User: The target is a Dabb family protein from Alphaproteobacteria.

Target sequence: MSFRHITLVRFKPELTEAERLAYATAVIALHRDKGREVAAAPNVGSGPNHYDFAATVDFPDEAAFRAYIASPEHKAYVENFGKPMVDQLAVIQQII

Starting nanobody binder: QVQLQESGGGLVQAGGSLRLSCAASGSVTSSDMMGWYRQAPGKQRELVAVIAGDVTNYADSVKGRFTISRDNAKNTVYLQMDSLRPEDTAVYYCNAFNPFANNPSYWGQGTQVTVSS

All structures and binding effects here are computed rather than measured, and may be mistaken. Would Phe100Glu hurt the binder's grip on the target?

Model: Yes, it is predicted to weaken binding. Phe100, in the binder's CDR3 loop (numbering is sequential along each chain), rests against target Leu30 and Glu73. The mutant has no reliable placement, perhaps because glutamate suits neither a greasy leucine nor another acid. The starting design remains the reference.

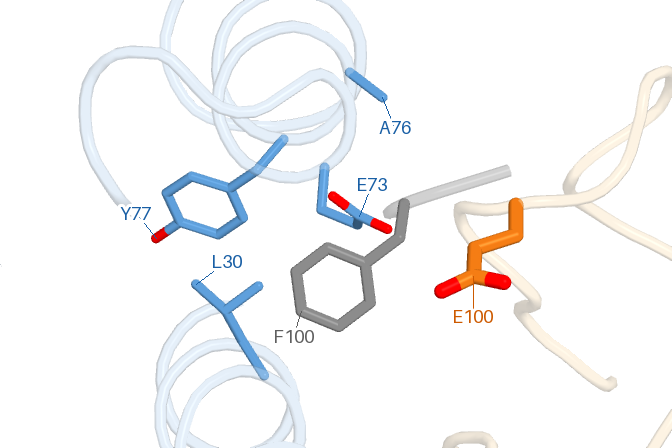
Phe100Glu is laid onto the earlier pose, with the old side chain gray, the new one orange, and target Leu30, Glu73, Ala76 and Tyr77 blue. Here and below, any dashes link polar atoms that lie close in one sampled model; the description keeps to bonds found in a majority of the models.

User: True or false: Gly53Tyr+Asn98Lys would boost predicted affinity.

Model: False; predicted affinity goes down. Neither Gly53 in CDR2 nor Asn98 in CDR3 touches the target consistently, and the mutant cannot be placed with confidence, so the contacts leave the loss unexplained.

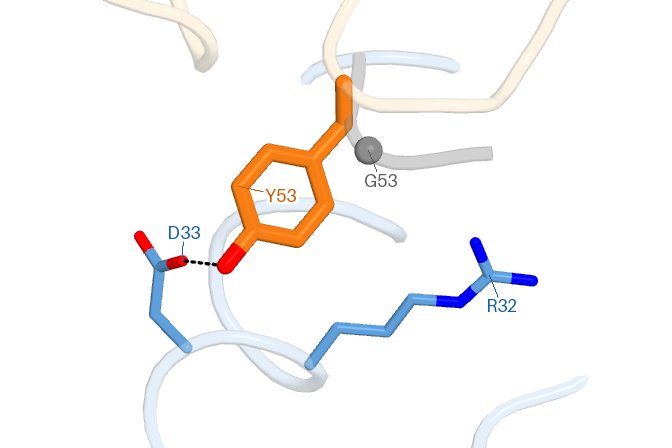
Gly53Tyr is shown with target Arg32 and Asp33.

User: Does Gly53Tyr+Phe97Trp+Asn103Ser weaken or strengthen binding?

Model: It strengthens predicted binding and becomes the reference. Binder Tyr53 now lies against target Ala29 and Asp33. In CDR3, the larger Trp97 keeps phenylalanine's contact with target Phe81 and also reaches Asn80. Binder position 103 still has no steady partner, and Phe100 loses target Glu73. The added aromatic surface probably helps, though no single mutation can take the credit.

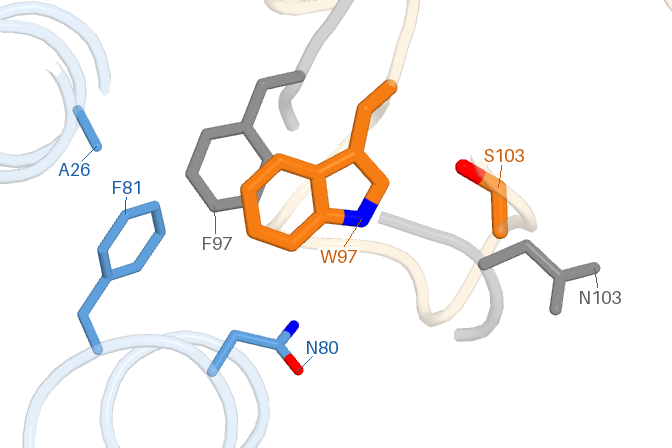
Phe97Trp and Asn103Ser are shown with target Ala26, Asn80 and Phe81.

User: Up, down, or flat: binding after Ser31Asn+Ile51Ser+Asn57Thr?

Model: Far down in the prediction. In the reference, Ser31 in CDR1 has no steady contact, binder Ile51 grazes target Thr25, and binder Asn57 sits against target Leu21 while hydrogen bonding to Thr25. The mutant has no dependable pose. Threonine may be too short for that bond, or losing isoleucine may loosen CDR2.

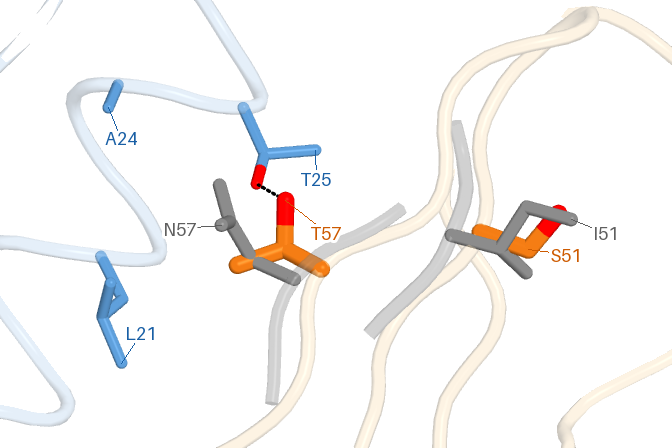
Asn57Thr and Ile51Ser are shown with target Leu21, Ala24 and Thr25.

User: Would Ile51Asp+Val55Leu+Ala101Asp hurt the binder's grip?

Model: Yes, it is expected to weaken binding greatly. Val55 in CDR2 nestles among target Thr25, Ile28, Ala29 and Arg32, while binder Ile51 and Ala101 only brush target Thr25 and Ala76, respectively. No convincing complex emerges for the mutant. Either the new charges at nonpolar positions or the bulkier leucine could be responsible.

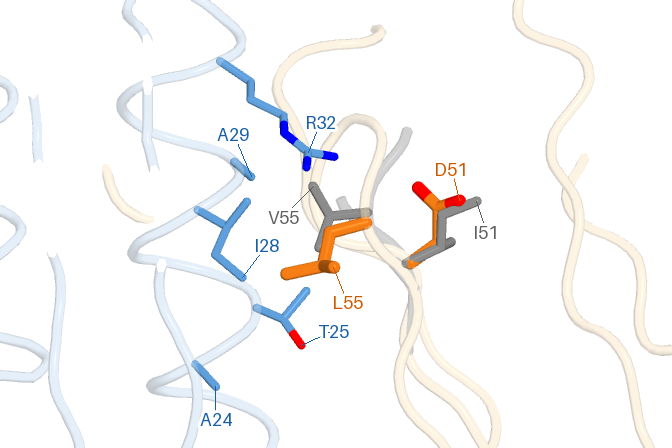
Val55Leu and Ile51Asp are laid onto the earlier pose beside target Thr25, Ile28, Ala29 and Arg32.

User: True or false: Tyr58Phe+Phe100Tyr+Asn102Asp would boost affinity.

Model: False; computed affinity stays about level, and the reference stands. Binder Tyr100 keeps the ring's packing against target Ala26 and Leu30 and hydrogen bonds to their backbone. Binder position 58 still skims target Leu21, while position 102 loses its faint contact with target Ala76 and Asn80. Elsewhere, binder Pro99 gains target Ala26, but binder Asp54 loses its salt bridge to target Arg32, and Asn57 its hydrogen bond to target Thr25. The gains and losses may cancel.

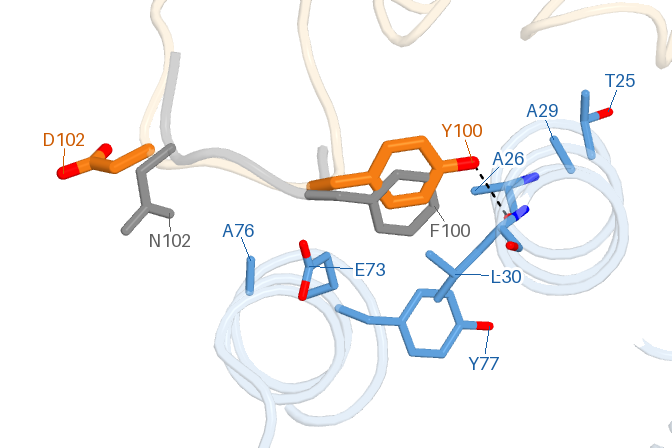
Phe100Tyr and Asn102Asp are shown with target Ala26, Leu30 and Ala76.

User: Does Val55Leu alone weaken or strengthen binding?

Model: It sharply weakens predicted binding. The binder's valine fits against Thr25, Ile28, Ala29 and Arg32 on a target helix, whereas the leucine mutant finds no reliable position. Both side chains are hydrophobic, so shape is the likely problem: this spot seems to lack room for a longer one.

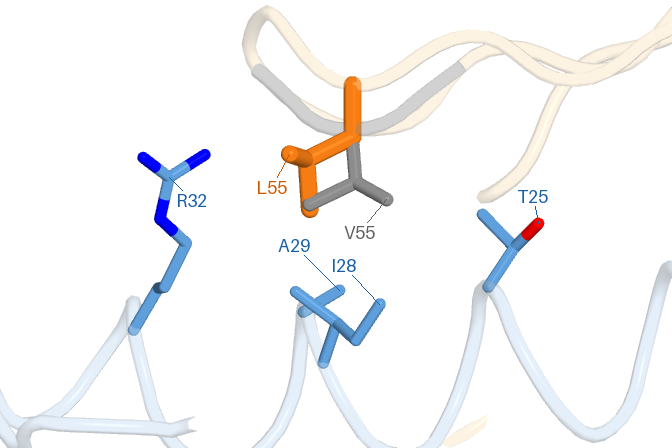
Val55Leu is shown with target Thr25, Ile28, Ala29 and Arg32.

User: Up, down, or flat: binding after Ala59Phe?

Model: Down, as modelled. Ala59, at the end of CDR2, lightly touches target Glu17 and Leu21. Phenylalanine presses against Glu17, and neighbouring binder Asp60 loses its backbone hydrogen bond to that residue. A nonpolar ring beside an acid may be poor compensation.

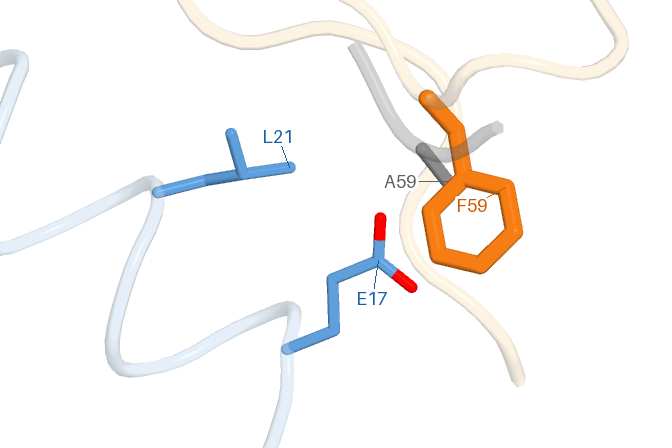
Ala59Phe is shown with target Glu17 and Leu21.

User: Would Ser31Glu+Tyr58Met+Pro99Ala hurt the binder's grip?

Model: Yes, predicted binding falls steeply. Pro99 in CDR3 leans on target Phe81 and makes a backbone hydrogen bond to target Asn80. Binder Tyr58 only grazes target Leu21, and Ser31 has no steady partner. The mutant's placement is uncertain. Losing proline's rigidity could unsettle the loop, although the other mutations may contribute.

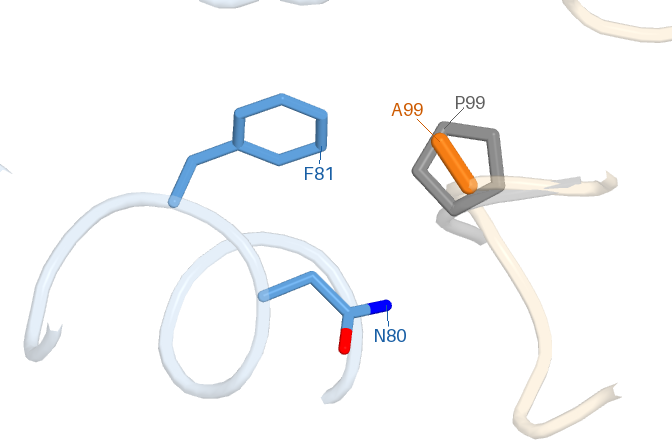
Pro99Ala is shown with target Asn80 and Phe81.

User: True or false: Ala52Val would boost affinity.

Model: True, predicted affinity goes up, and this mutant becomes the reference. Ala52 in CDR2 hardly reaches target Thr25 and Ala29, while valine packs against both, apparently filling a small gap with its extra methyl groups. Binder Ala101 also gains a backbone hydrogen bond to target Asn80.

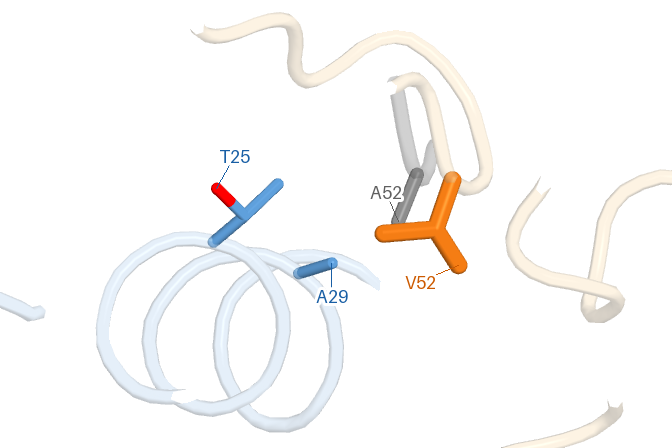
Ala52Val is shown with target Thr25 and Ala29.

User: Does Val52Ile+Phe100Asp weaken or strengthen binding?

Model: It greatly weakens modelled binding. In the reference, binder Val52 meets target Thr25 and Ala29, and binder Phe100 covers target Ala26 and Leu30. The mutant has no trustworthy pose. An acid probably suits that nonpolar patch poorly, as with Phe100Glu, but isoleucine could also crowd position 52.

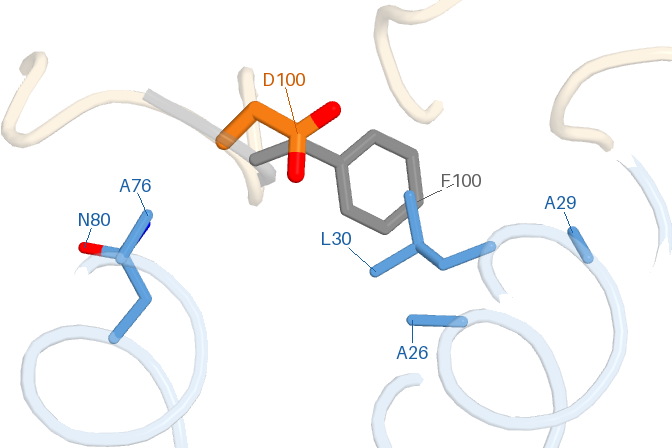
Phe100Asp is shown with target Ala26, Ala29 and Leu30.

User: Up, down, or flat: binding after Val50Ile+Tyr53Phe?

Model: Up in the prediction, so both CDR2 mutations join the reference. Where Val50 contacts only target Thr25, isoleucine also reaches Leu21 and Ala22. Binder Phe53 stays against target Ala29 and Asp33, giving up tyrosine's hydrogen bond to Asp33. Broader hydrophobic packing at position 50 is a plausible cause, though neither mutation is isolated.

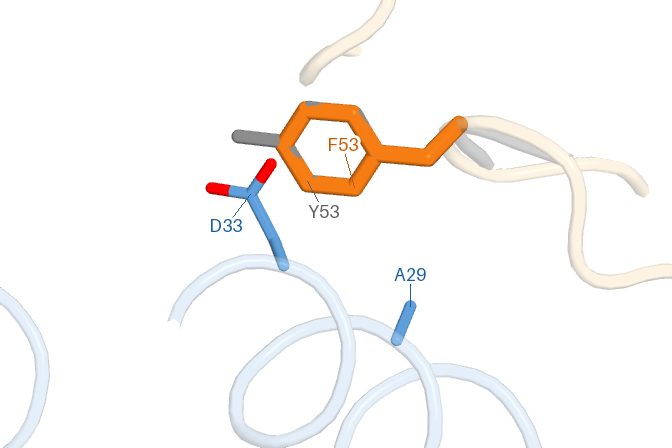
Tyr53Phe is shown with target Ala29 and Asp33.

User: Would Val52Gly+Phe100Ala hurt the binder's grip?

Model: Yes, binding is predicted to be much weaker. Binder Gly52 scarcely touches target Thr25 and Ala29, where valine sits snugly. Binder Ala100 gives up target Ala26 and Leu30 and merely brushes Ala76 and Asn80. Binder Met33 and Trp97 also lose target Ala22 and Asn80, respectively. Target Arg32 gains packing from binder Phe53 and a salt bridge from Asp54, apparently too little to replace the missing nonpolar bulk.

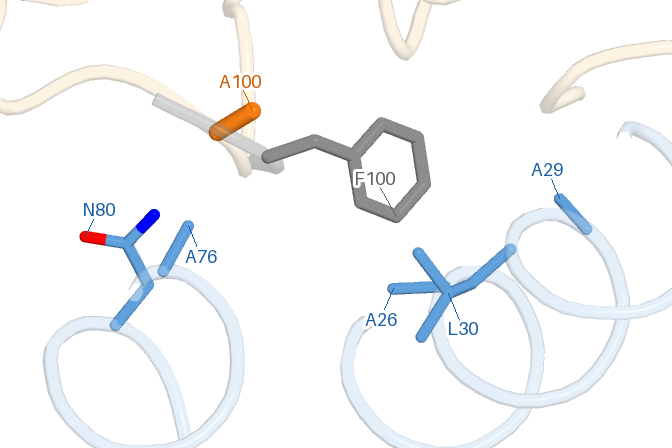
Phe100Ala is shown with target Ala26, Leu30, Ala76 and Asn80.

User: True or false: Trp97Gln would boost affinity.

Model: False; computed affinity drops a long way. The binder's tryptophan spans target Asn80 and Phe81, while glutamine makes no lasting contact. A flexible polar side chain seems unable to replace the broad ring against this helix.

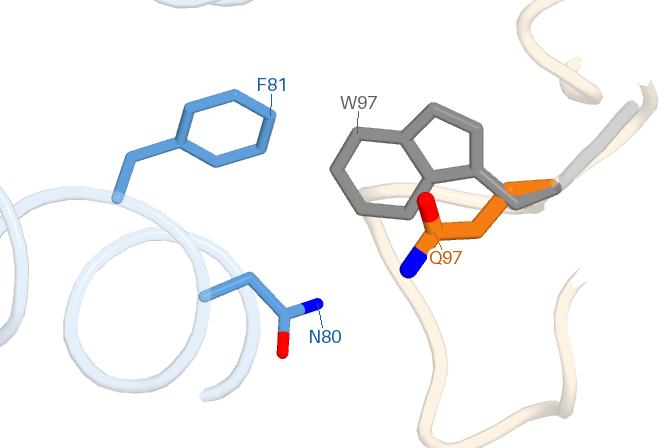
Trp97Gln is shown with target Asn80 and Phe81.

User: Does Ala59Lys+Phe100Leu+Ala101Thr weaken or strengthen binding?

Model: It severely weakens predicted binding. Binder Leu100 only skims target Leu30 and Ala76, whereas phenylalanine covers Ala26 and Leu30. Target Asn80 loses both its backbone hydrogen bond with binder position 101 and its packing with Trp97. Binder position 59 goes from faint contact to a salt bridge with target Glu17, and binder Asp54 pairs with target Arg32, but these charge pairs seem not to offset the CDR3 losses.

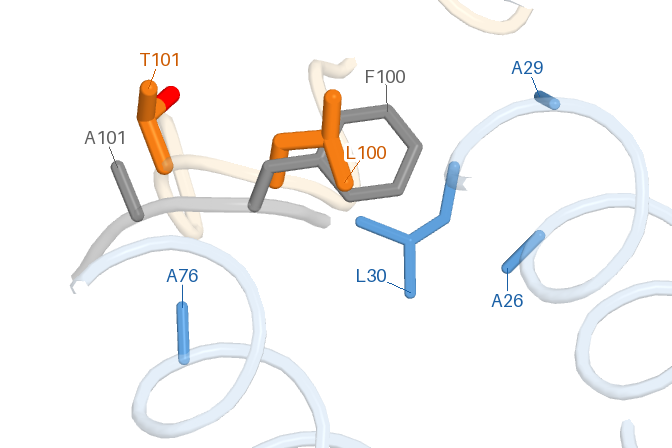
Phe100Leu and Ala101Thr are shown with target Ala26, Ala29, Leu30 and Ala76.

User: Up, down, or flat: binding after Phe53Tyr+Asn98Lys?

Model: Down, by prediction. Binder Tyr53 keeps its contact with target Asp33 and adds a hydrogen bond there, but loses target Ala29. Binder position 98 grazes target Asn80 either way. Binder Asp54 gains a salt bridge to target Arg32, and Phe100 picks up target Ala29. These mixed changes do not reveal which mutation is costly.

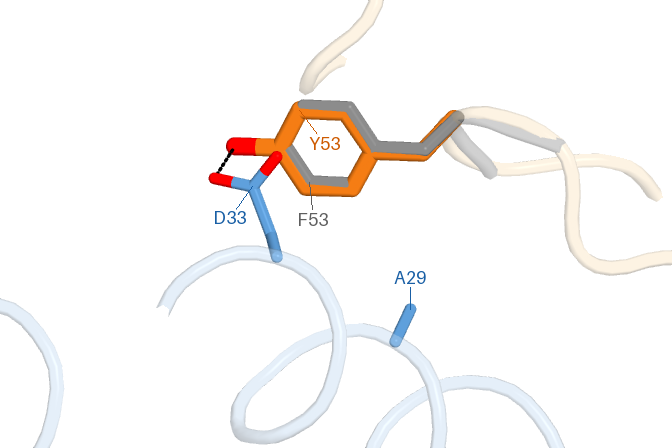
Phe53Tyr is shown with target Ala29 and Asp33.

User: Would Ile50Thr+Val55Asp hurt the binder's grip?

Model: Yes, a large loss of binding is expected. Binder Ile50 lies on target Leu21, Ala22 and Thr25, and binder Val55 on target Thr25, Ile28 and Ala29. The mutant cannot be seated reliably, probably because polar and charged groups would shed water against a mostly nonpolar surface for little return.

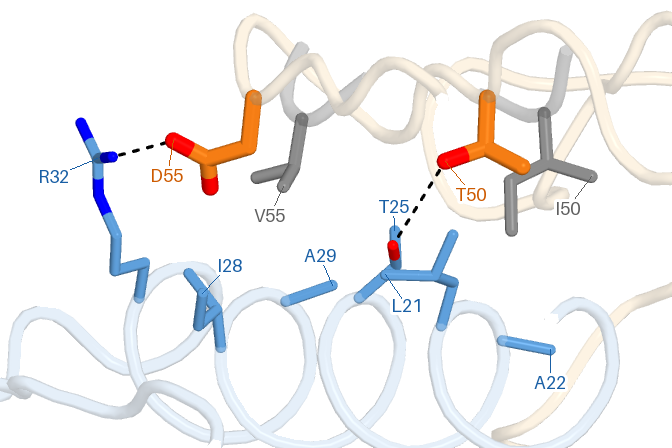
Val55Asp and Ile50Thr are shown with target Leu21, Ala22, Thr25, Ile28 and Ala29.

User: True or false: Asn98Lys alone would boost affinity.

Model: False; predicted affinity goes down. Both side chains at this CDR3 position only brush target Asn80, so the contacts do not explain why. The lysine could, however, account for the losses in the earlier mutants that pair it with binder Tyr53.

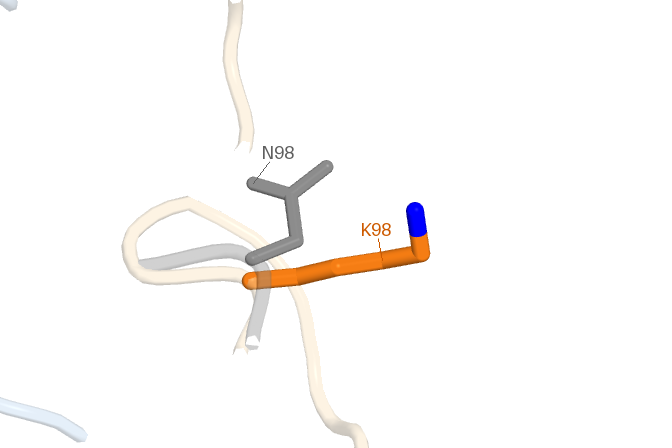
Asn98Lys is shown with no target residue near enough to draw.

User: Which design comes out best?

Model: The one carrying Val50Ile+Ala52Val+Gly53Phe+Phe97Trp+Asn103Ser. It is predicted to bind far better than the start, with moderate confidence in its modelled interface.

Final sequence: QVQLQESGGGLVQAGGSLRLSCAASGSVTSSDMMGWYRQAPGKQRELVAIIVFDVTNYADSVKGRFTISRDNAKNTVYLQMDSLRPEDTAVYYCNAWNPFANSPSYWGQGTQVTVSS

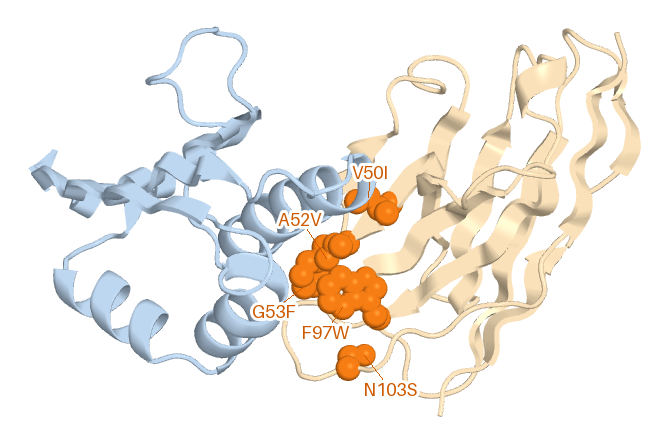
The whole final complex is shown with the target pale blue, the binder pale orange, and side chains that differ from the start as orange spheres.

User: What does this target want from a binder?

Model: The predictions favor closely fitted nonpolar side chains along the target helix from Leu21 to Asp33. In and around the binder's CDR2, that means isoleucine at 50, valine at 52 and 55, and an aromatic ring at 53, supported by Met33, Leu47 and the hydrogen bond from Asn57 to target Thr25.

In CDR3, they favor tryptophan at 97 against target Asn80 and Phe81, and phenylalanine at 100 over target Ala26 and Leu30, where tyrosine also appears tolerated. Binder Pro99 and Ala101 add backbone hydrogen bonds to target Asn80, while Ser103 has no evident role.

Single mutations argue against leucine at binder position 55, phenylalanine at 59, glutamine at 97, lysine at 98 and glutamate at 100. Combined ones suggest, less directly, avoiding smaller or more polar residues at 50, 52 and 55, and nonaromatic ones at 100. Overall, the predictions favor keeping snug packing over trading it for salt bridges.